A nanobody against a Bacillus zinc ribbon domain-containing protein

The target was a zinc ribbon domain-containing protein from Bacillus, possibly a single domain of it: MKTCAYCGSELASNYCSYCEMNLKPDDILENGQRKKHTLSYEPDPADIYKSTPELLKSKTIELIFLLKYARKYRSDVYNGRVNIYRAKQAGQSNEQLEQFQQDSYKEYEKATRKVWVIENIIADRIGYIPEEINDKFLFAYLNKIEKKQGKLMMMKSRS

The starting nanobody, numbered sequentially along its chain: EVQLVESGGGLVQTGDSLRLSCAASGSLDGSFAMAWFRQAPGKQRELVARVFDLGDTSYADFAKVRFTISRDTAKQTVYLQMSSLRPEDTAVYYCAVLTSYATYWGQGTQVTVSS

Predicted starting complex, target first:
Amino acid sequence: MKTCAYCGSELASNYCSYCEMNLKPDDILENGQRKKHTLSYEPDPADIYKSTPELLKSKTIELIFLLKYARKYRSDVYNGRVNIYRAKQAGQSNEQLEQFQQDSYKEYEKATRKVWVIENIIADRIGYIPEEINDKFLFAYLNKIEKKQGKLMMMKSRS
Amino acid sequence: EVQLVESGGGLVQTGDSLRLSCAASGSLDGSFAMAWFRQAPGKQRELVARVFDLGDTSYADFAKVRFTISRDTAKQTVYLQMSSLRPEDTAVYYCAVLTSYATYWGQGTQVTVSS
Repeated sequence: MKTCAYCGSELASNYCSYCEMNLKPDDILENGQRKKHTLSYEPDPADIYKSTPELLKSKTIELIFLLKYARKYRSDVYNGRVNIYRAKQAGQSNEQLEQFQQDSYKEYEKATRKVWVIENIIADRIGYIPEEINDKFLFAYLNKIEKKQGKLMMMKSRS
Repeated sequence: EVQLVESGGGLVQTGDSLRLSCAASGSLDGSFAMAWFRQAPGKQRELVARVFDLGDTSYADFAKVRFTISRDTAKQTVYLQMSSLRPEDTAVYYCAVLTSYATYWGQGTQVTVSS
């Protein structure tokens, strides 16, 4: 039995009369099933440098992983500037290490803007920006999306 | 601990090309960039090129045209493609990994450019 992925109504065509819309093939499911939103694999940390239009296409759970990665990268770049003095002690101070420090600041700005892009996309979708994204938070999120996707949209029979 | 292994150095003639490689192993937590430095006899160690983990690069003025730094993130390996080599490029070339805690150095590989 073909059903609408949004409202669970039985379908005779690609048009859902309750939703008043034509459905894409992916929105036509069976027996009151819901669309899957599960994550198949953890995103590559390098994906934080996708363009803003590309990031807009990512699932919210993927963006939450990417926000964690982008925040860590920004922090690592920032703290690495502090440790330039240690490199100078090991290899000697010179003008090139000062240029290296300046280039790291430019990278910090770039990373910061990526953090903001990902934060604002998430906020547009869920209404807030997560402040702390640790493994406990991520596991809870993943468990929630898996649990709800098993529940069928079925109306009780009157007969 | 991070360990760095450089390779690709050697003796070449003016105008030749060389490709240096550096493989990093061990714990790379907090790493954000890899770099090449060089040190000629009697001179201070100087930056040649750097690549940030997420792709941005920078070069010393002498290297901007003739050298290219690149990274294979899957292998945690950085490369320095050197072309149009000159005798003044003769130096020990060192690989470095930059992390939030410290900078780690390789033992270096000798590049000698004869006239």

All structures were modelled, so every effect on binding is a prediction and not a measurement.

The first mutant was F52G/L98E/S100A. Binder F52 had rested against target D103, S104 and E107, L98 against target F100, and S100 had hydrogen-bonded to target D76 and N83. The mutant was predicted to bind more loosely than the starting design, which remained the incumbent. No reliable pose emerged. Losing two hydrophobic side chains and a hydroxyl may have mattered, but the effects could not be separated.

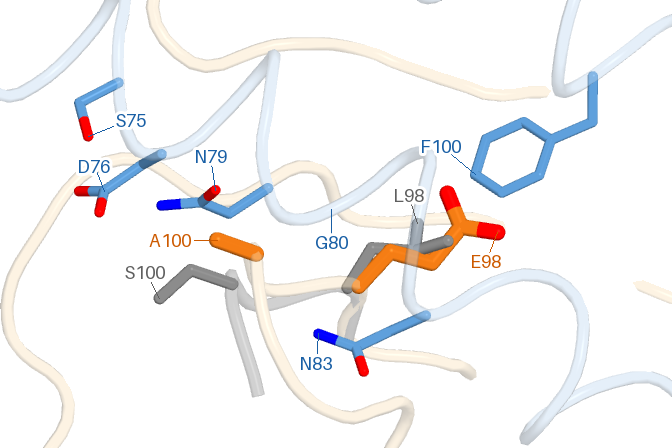
S100A and L98E on the earlier pose, with old side chains gray, new ones orange and target residues, including D76, N83 and F100, blue. Here and below, any dashes link polar atoms that lie close in one sampled model; the text goes by what most predictions agree on, which may be fewer bonds.

In S31V/D56T/Y101S, binder D56 had sat near the like charge of target E107, while S31 grazed target D76 and Y101 grazed target N83 and R86. The predicted interface was better, and this mutant became the incumbent. T56 packed against target D103 and E107 and hydrogen-bonded to E107 and K110, whereas binder V31 and S101 made only glancing contact. Exchanging repulsion for hydrogen bonds plausibly helped, although D56T was never tested alone.

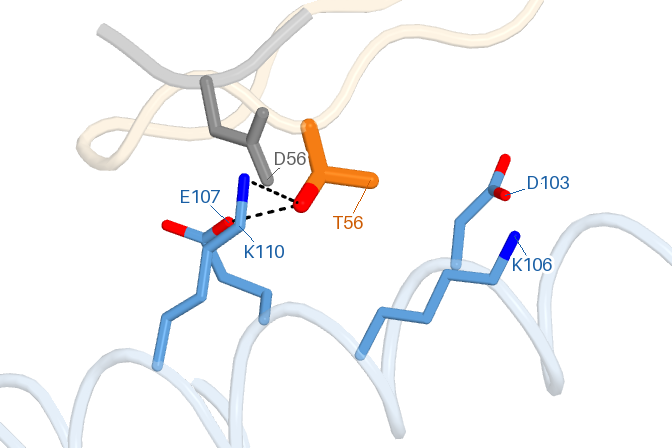
D56T beside target D103, K106, E107 and K110.

T56S removed the methyl group from that threonine lying against target D103 and E107. Predicted binding was lower. Serine kept the side-chain hydrogen bonds to target E107 and K110 but lost the packing and a backbone hydrogen bond, suggesting that a hydroxyl alone did not suffice.

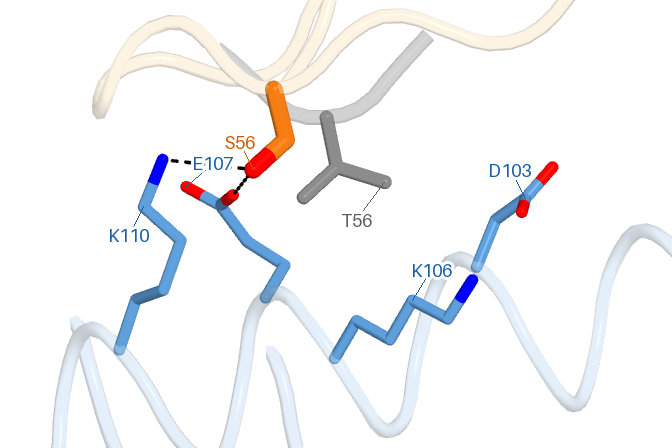
T56S beside target D103, E107 and K110.

T103I altered a CDR3 residue that had brushed target N83 and A87. Modelled binding deteriorated. Isoleucine made only marginal contacts, and the pose shifted: framework residues met target Q96 and F100, while CDR1 and CDR2 lost contacts with target Y73 and E107. The exchange was apparently unfavorable.

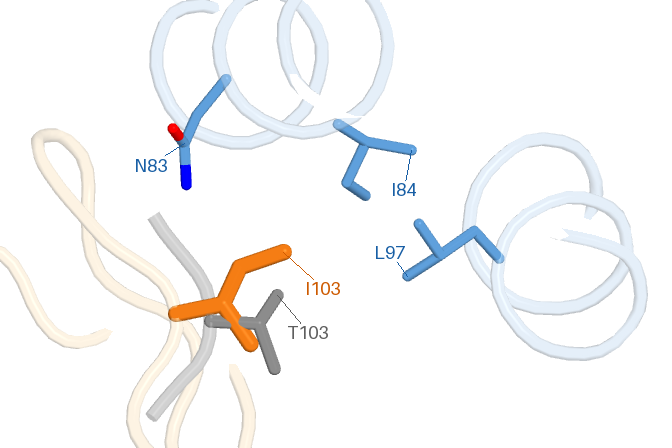
T103I near target N83, I84 and L97, with the old binder laid onto the new pose.

L54D replaced a CDR2 leucine nestled among target Y49, Y73, E107, K110 and A111. Relative to the incumbent, predicted affinity was greatly lowered. The mutant could not be placed with confidence. A carboxylate would probably be costly to bury between aromatic rings and an acidic side chain.

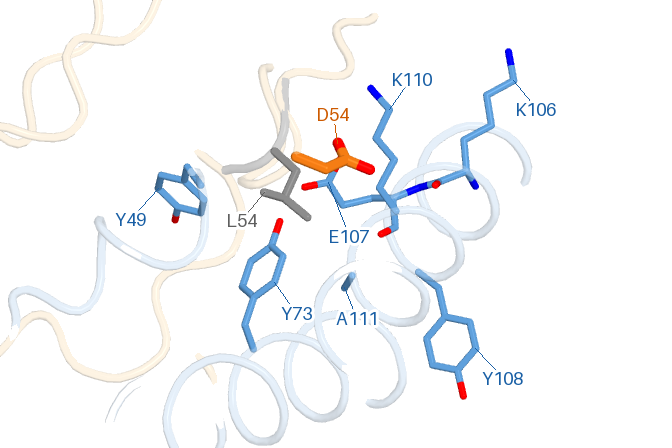
L54D on the earlier pose, among target Y49, Y73, E107 and A111.

F52L exchanged the ring lying along target D103, S104 and E107 for a branched side chain. Incorporating it was expected to reduce affinity sharply. No dependable pose resulted. Since leucine is also hydrophobic, the ring's size or flatness probably mattered against this helix.

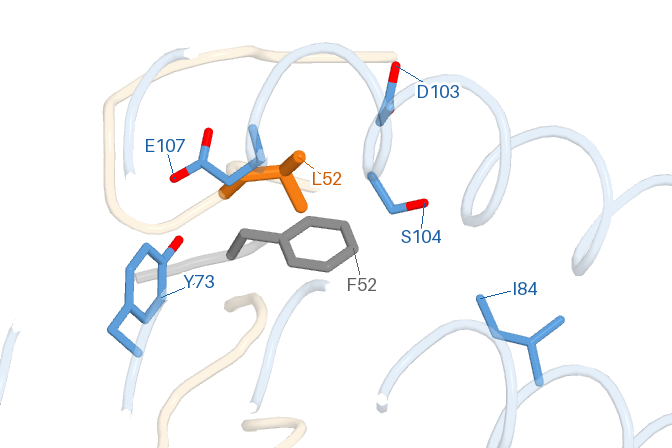
F52L near target D103, S104 and E107.

Next came F32T/D53H/L54V. Binder F32 had covered target Y73, D76, V77 and G80, while binder D53 and L54 both met target Y49 and Y73. The result was predicted to be a far looser binder, and its placement was uncertain. Shrinking two hydrophobic residues may have stripped packing from target Y73, though no single substitution could be blamed.

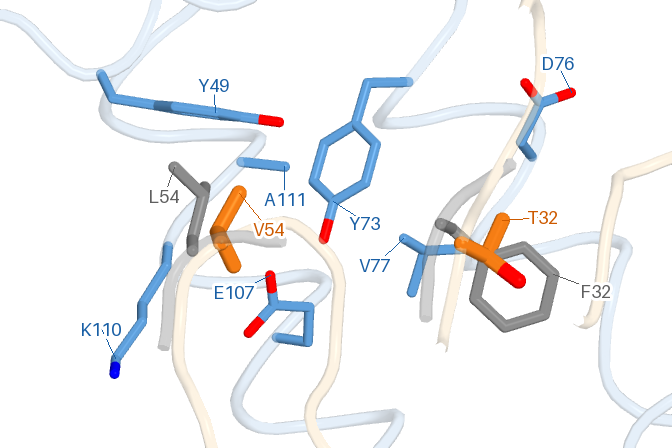
L54V and F32T on the earlier pose, near target Y49, Y73, V77 and E107.

F52W/T56I/T57V changed two residues packed against target D103 and E107, and a third that only skimmed D103. The computed interface was much worse than the incumbent's, with no trustworthy pose. Tryptophan may have been too large, and isoleucine lacks threonine's hydroxyl, but neither explanation was isolated.

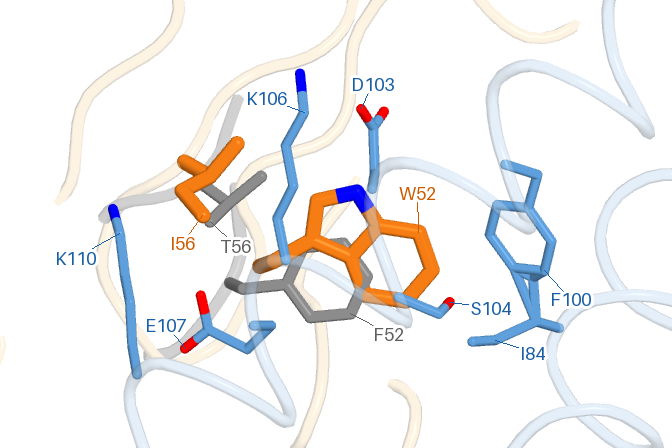
F52W and T56I on the earlier pose, near target D103, S104, E107 and K110.

A102V enlarged a CDR3 residue that had scarcely reached target N83. Predicted binding was higher, and the substitution joined the incumbent. Valine made no persistent contact with the target, so the contacts did not explain the gain.

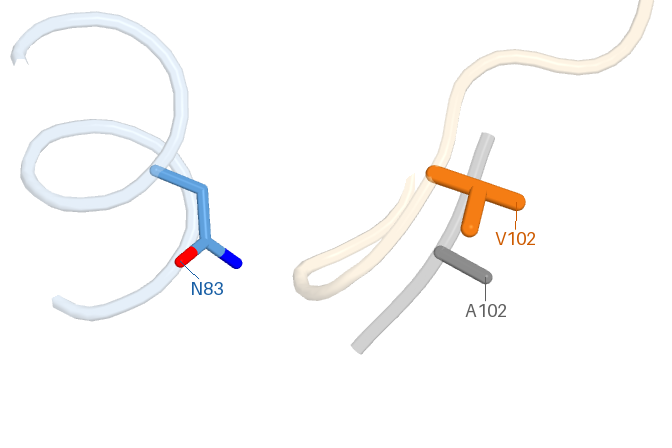
A102V with target N83.

T56Y put an aromatic ring where threonine had packed against target D103, K106 and E107 and hydrogen-bonded to E107 and K110. Modelled binding deteriorated severely, leaving the pose unresolved. Tyrosine carries its hydroxyl much farther from the backbone and probably could not fit the same space.

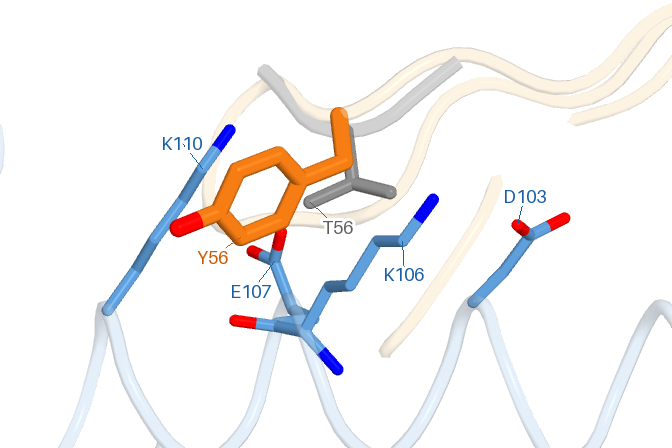
T56Y on the earlier pose, beside target K106, E107 and K110.

D53Q/L54H/T57Y altered both CDR2 residues touching target Y49 and Y73, along with the threonine at the fringe of target D103. Expected affinity was lowered considerably. No convincing pose was found, and this mutant alone could not show which substitution was responsible.

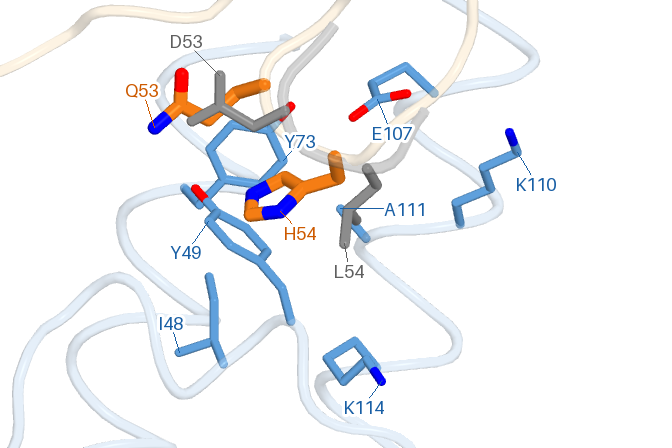
L54H and D53Q on the earlier pose, near target Y49, Y73 and E107.

In D29I/L54Q/S101D, binder D29 had formed a salt bridge with target K72, L54 had filled the site beside target Y49 and Y73, and S101 had grazed target N83. The combination was predicted to reduce affinity greatly, and gave no reliable pose. The missing salt bridge and a polar residue at binder position 54 were both plausible causes.

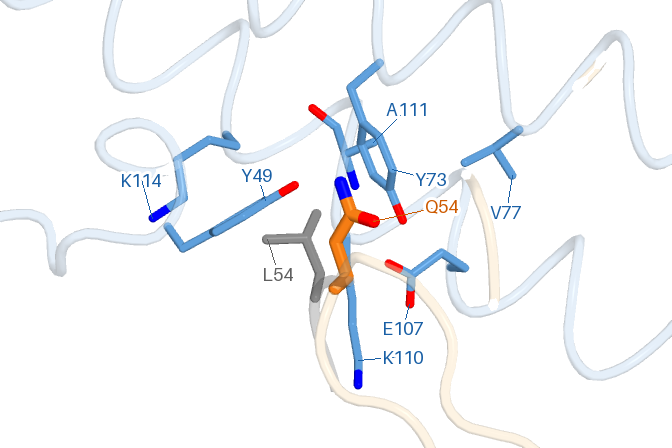
L54Q on the earlier pose, among target Y49, Y73, E107 and A111.

L54H on its own replaced the leucine between the target's tyrosines and its E107, K110 and A111. This mutant was modelled as a much looser binder, without a settled pose. A polar imidazole probably suited the site poorly, and could have accounted for the loss with D53Q/L54H/T57Y.

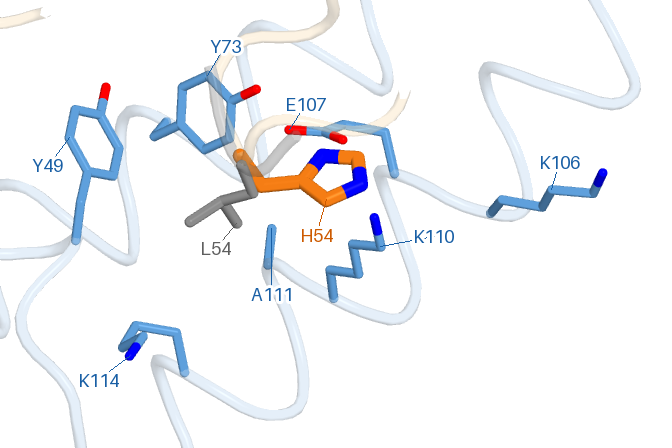
L54H on the earlier pose, among target Y49, Y73, K110 and A111.

T56E introduced an acid where threonine had hydrogen-bonded to target E107 and K110. The predicted interface was far worse. Glutamate formed a salt bridge with target K110, but the hydroxyl's bonds disappeared, as did a backbone hydrogen bond between binder F32 and target Y73. Repulsion from target D103 and E107 may have outweighed the new ion pair.

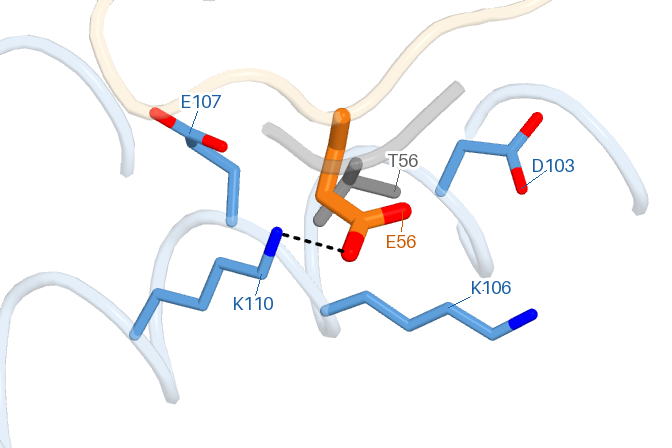
T56E beside target D103, K106, E107 and K110.

D53Q changed a residue that had packed against target Y49 and Y73 and hydrogen-bonded to both. Predicted binding was about steady, and the incumbent was retained. Glutamine lost the bond to target Y49, kept the other contacts and added a backbone hydrogen bond to target E107. The negative charge therefore seemed dispensable.

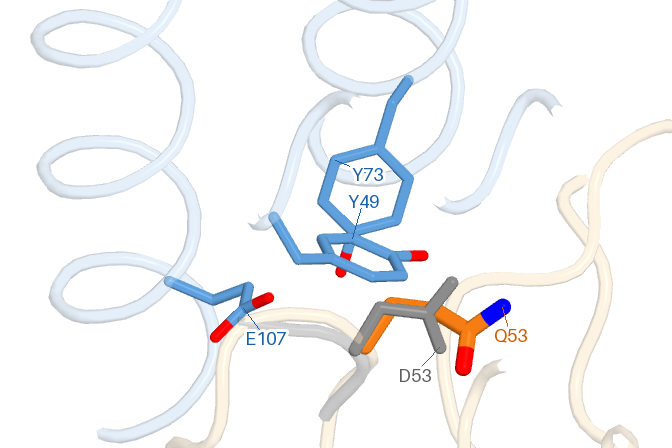
D53Q beside target Y49, Y73 and E107.

S58K replaced a serine hydrogen-bonded to target D103. Computed binding deteriorated markedly. Lysine hardly met that aspartate and formed no salt bridge, and contacts gained elsewhere with target E107 and I84 did not compensate. A short, well-placed hydroxyl apparently served better than a long side chain of complementary charge.

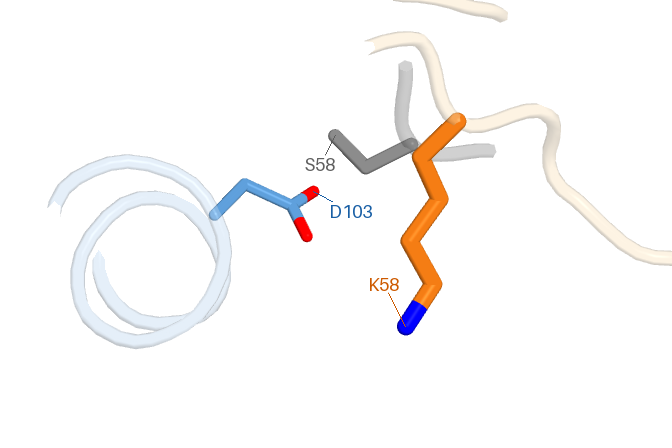
S58K beside target D103.

F52L was then tried in the incumbent carrying A102V, where the ring still lay on target D103, S104 and E107. Predicted affinity was again greatly lowered. The pose was once more uncertain, supporting the inference that leucine could not stand in for the ring.

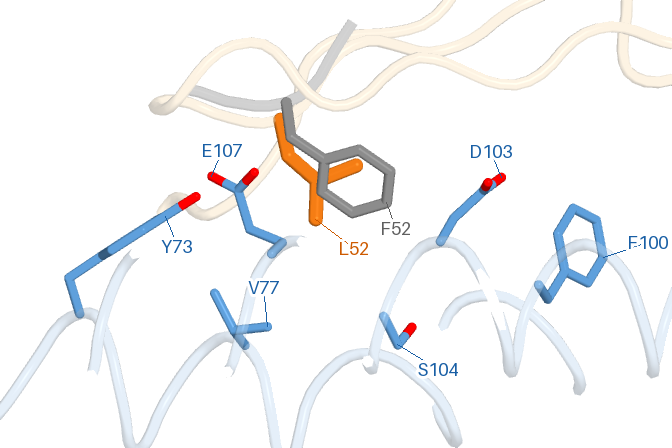
F52L near target F100, D103, S104 and E107.

L98Y replaced the CDR3 leucine resting on target F100. Incorporating it was predicted to boost affinity, and the mutant became the incumbent. Tyrosine kept that contact and also reached target I84, while binder S101 gained a backbone hydrogen bond to target N83. The larger ring probably covered this hydrophobic patch more fully.

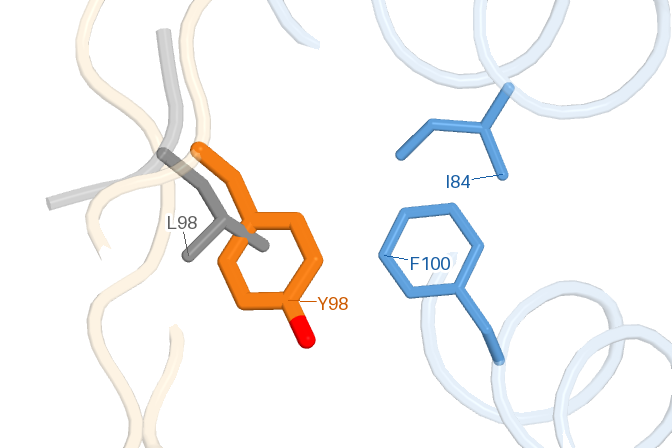
L98Y beside target I84 and F100.

The best design overall carried S31V/D56T/L98Y/Y101S/A102V, had a confidently modelled interface and was predicted to bind far better than the starting nanobody.

Its sequence was: EVQLVESGGGLVQTGDSLRLSCAASGSLDGVFAMAWFRQAPGKQRELVARVFDLGTTSYADFAKVRFTISRDTAKQTVYLQMSSLRPEDTAVYYCAVYTSSVTYWGQGTQVTVSS

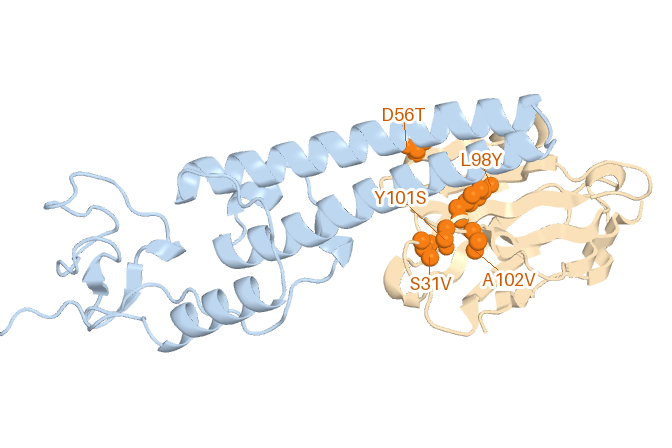
The final complex, with the target pale blue, the binder pale orange and side chains differing from the start as orange spheres.

Against this helical surface, the predictions favored an interface centred on the binder's CDR2. They preferred phenylalanine at position 52, lying along target D103, S104 and E107, and leucine at 54, among target Y49, Y73 and A111. Small hydroxyl residues suited the charged patch: threonine at 56 for target E107 and K110, and serine at 58 for target D103. Binder position 53 accepted aspartate or glutamine.

In CDR3, the predictions favored tyrosine at 98 against target I84 and F100 and, for unexplained reasons, valine at 102. The best model also retained the packing of binder F32, the contacts of binder S100, and salt bridges from binder D29 and R50 to target K72 and D103 respectively, although none was tested alone.

The changes to avoid in the binder, by these predictions, were polar or charged residues at 54, leucine at 52, serine or an acidic or bulky residue at 56, lysine at 58 and isoleucine at 103. Around the target's charged residues, close fit and short hydrogen-bonding side chains were favored over added charge.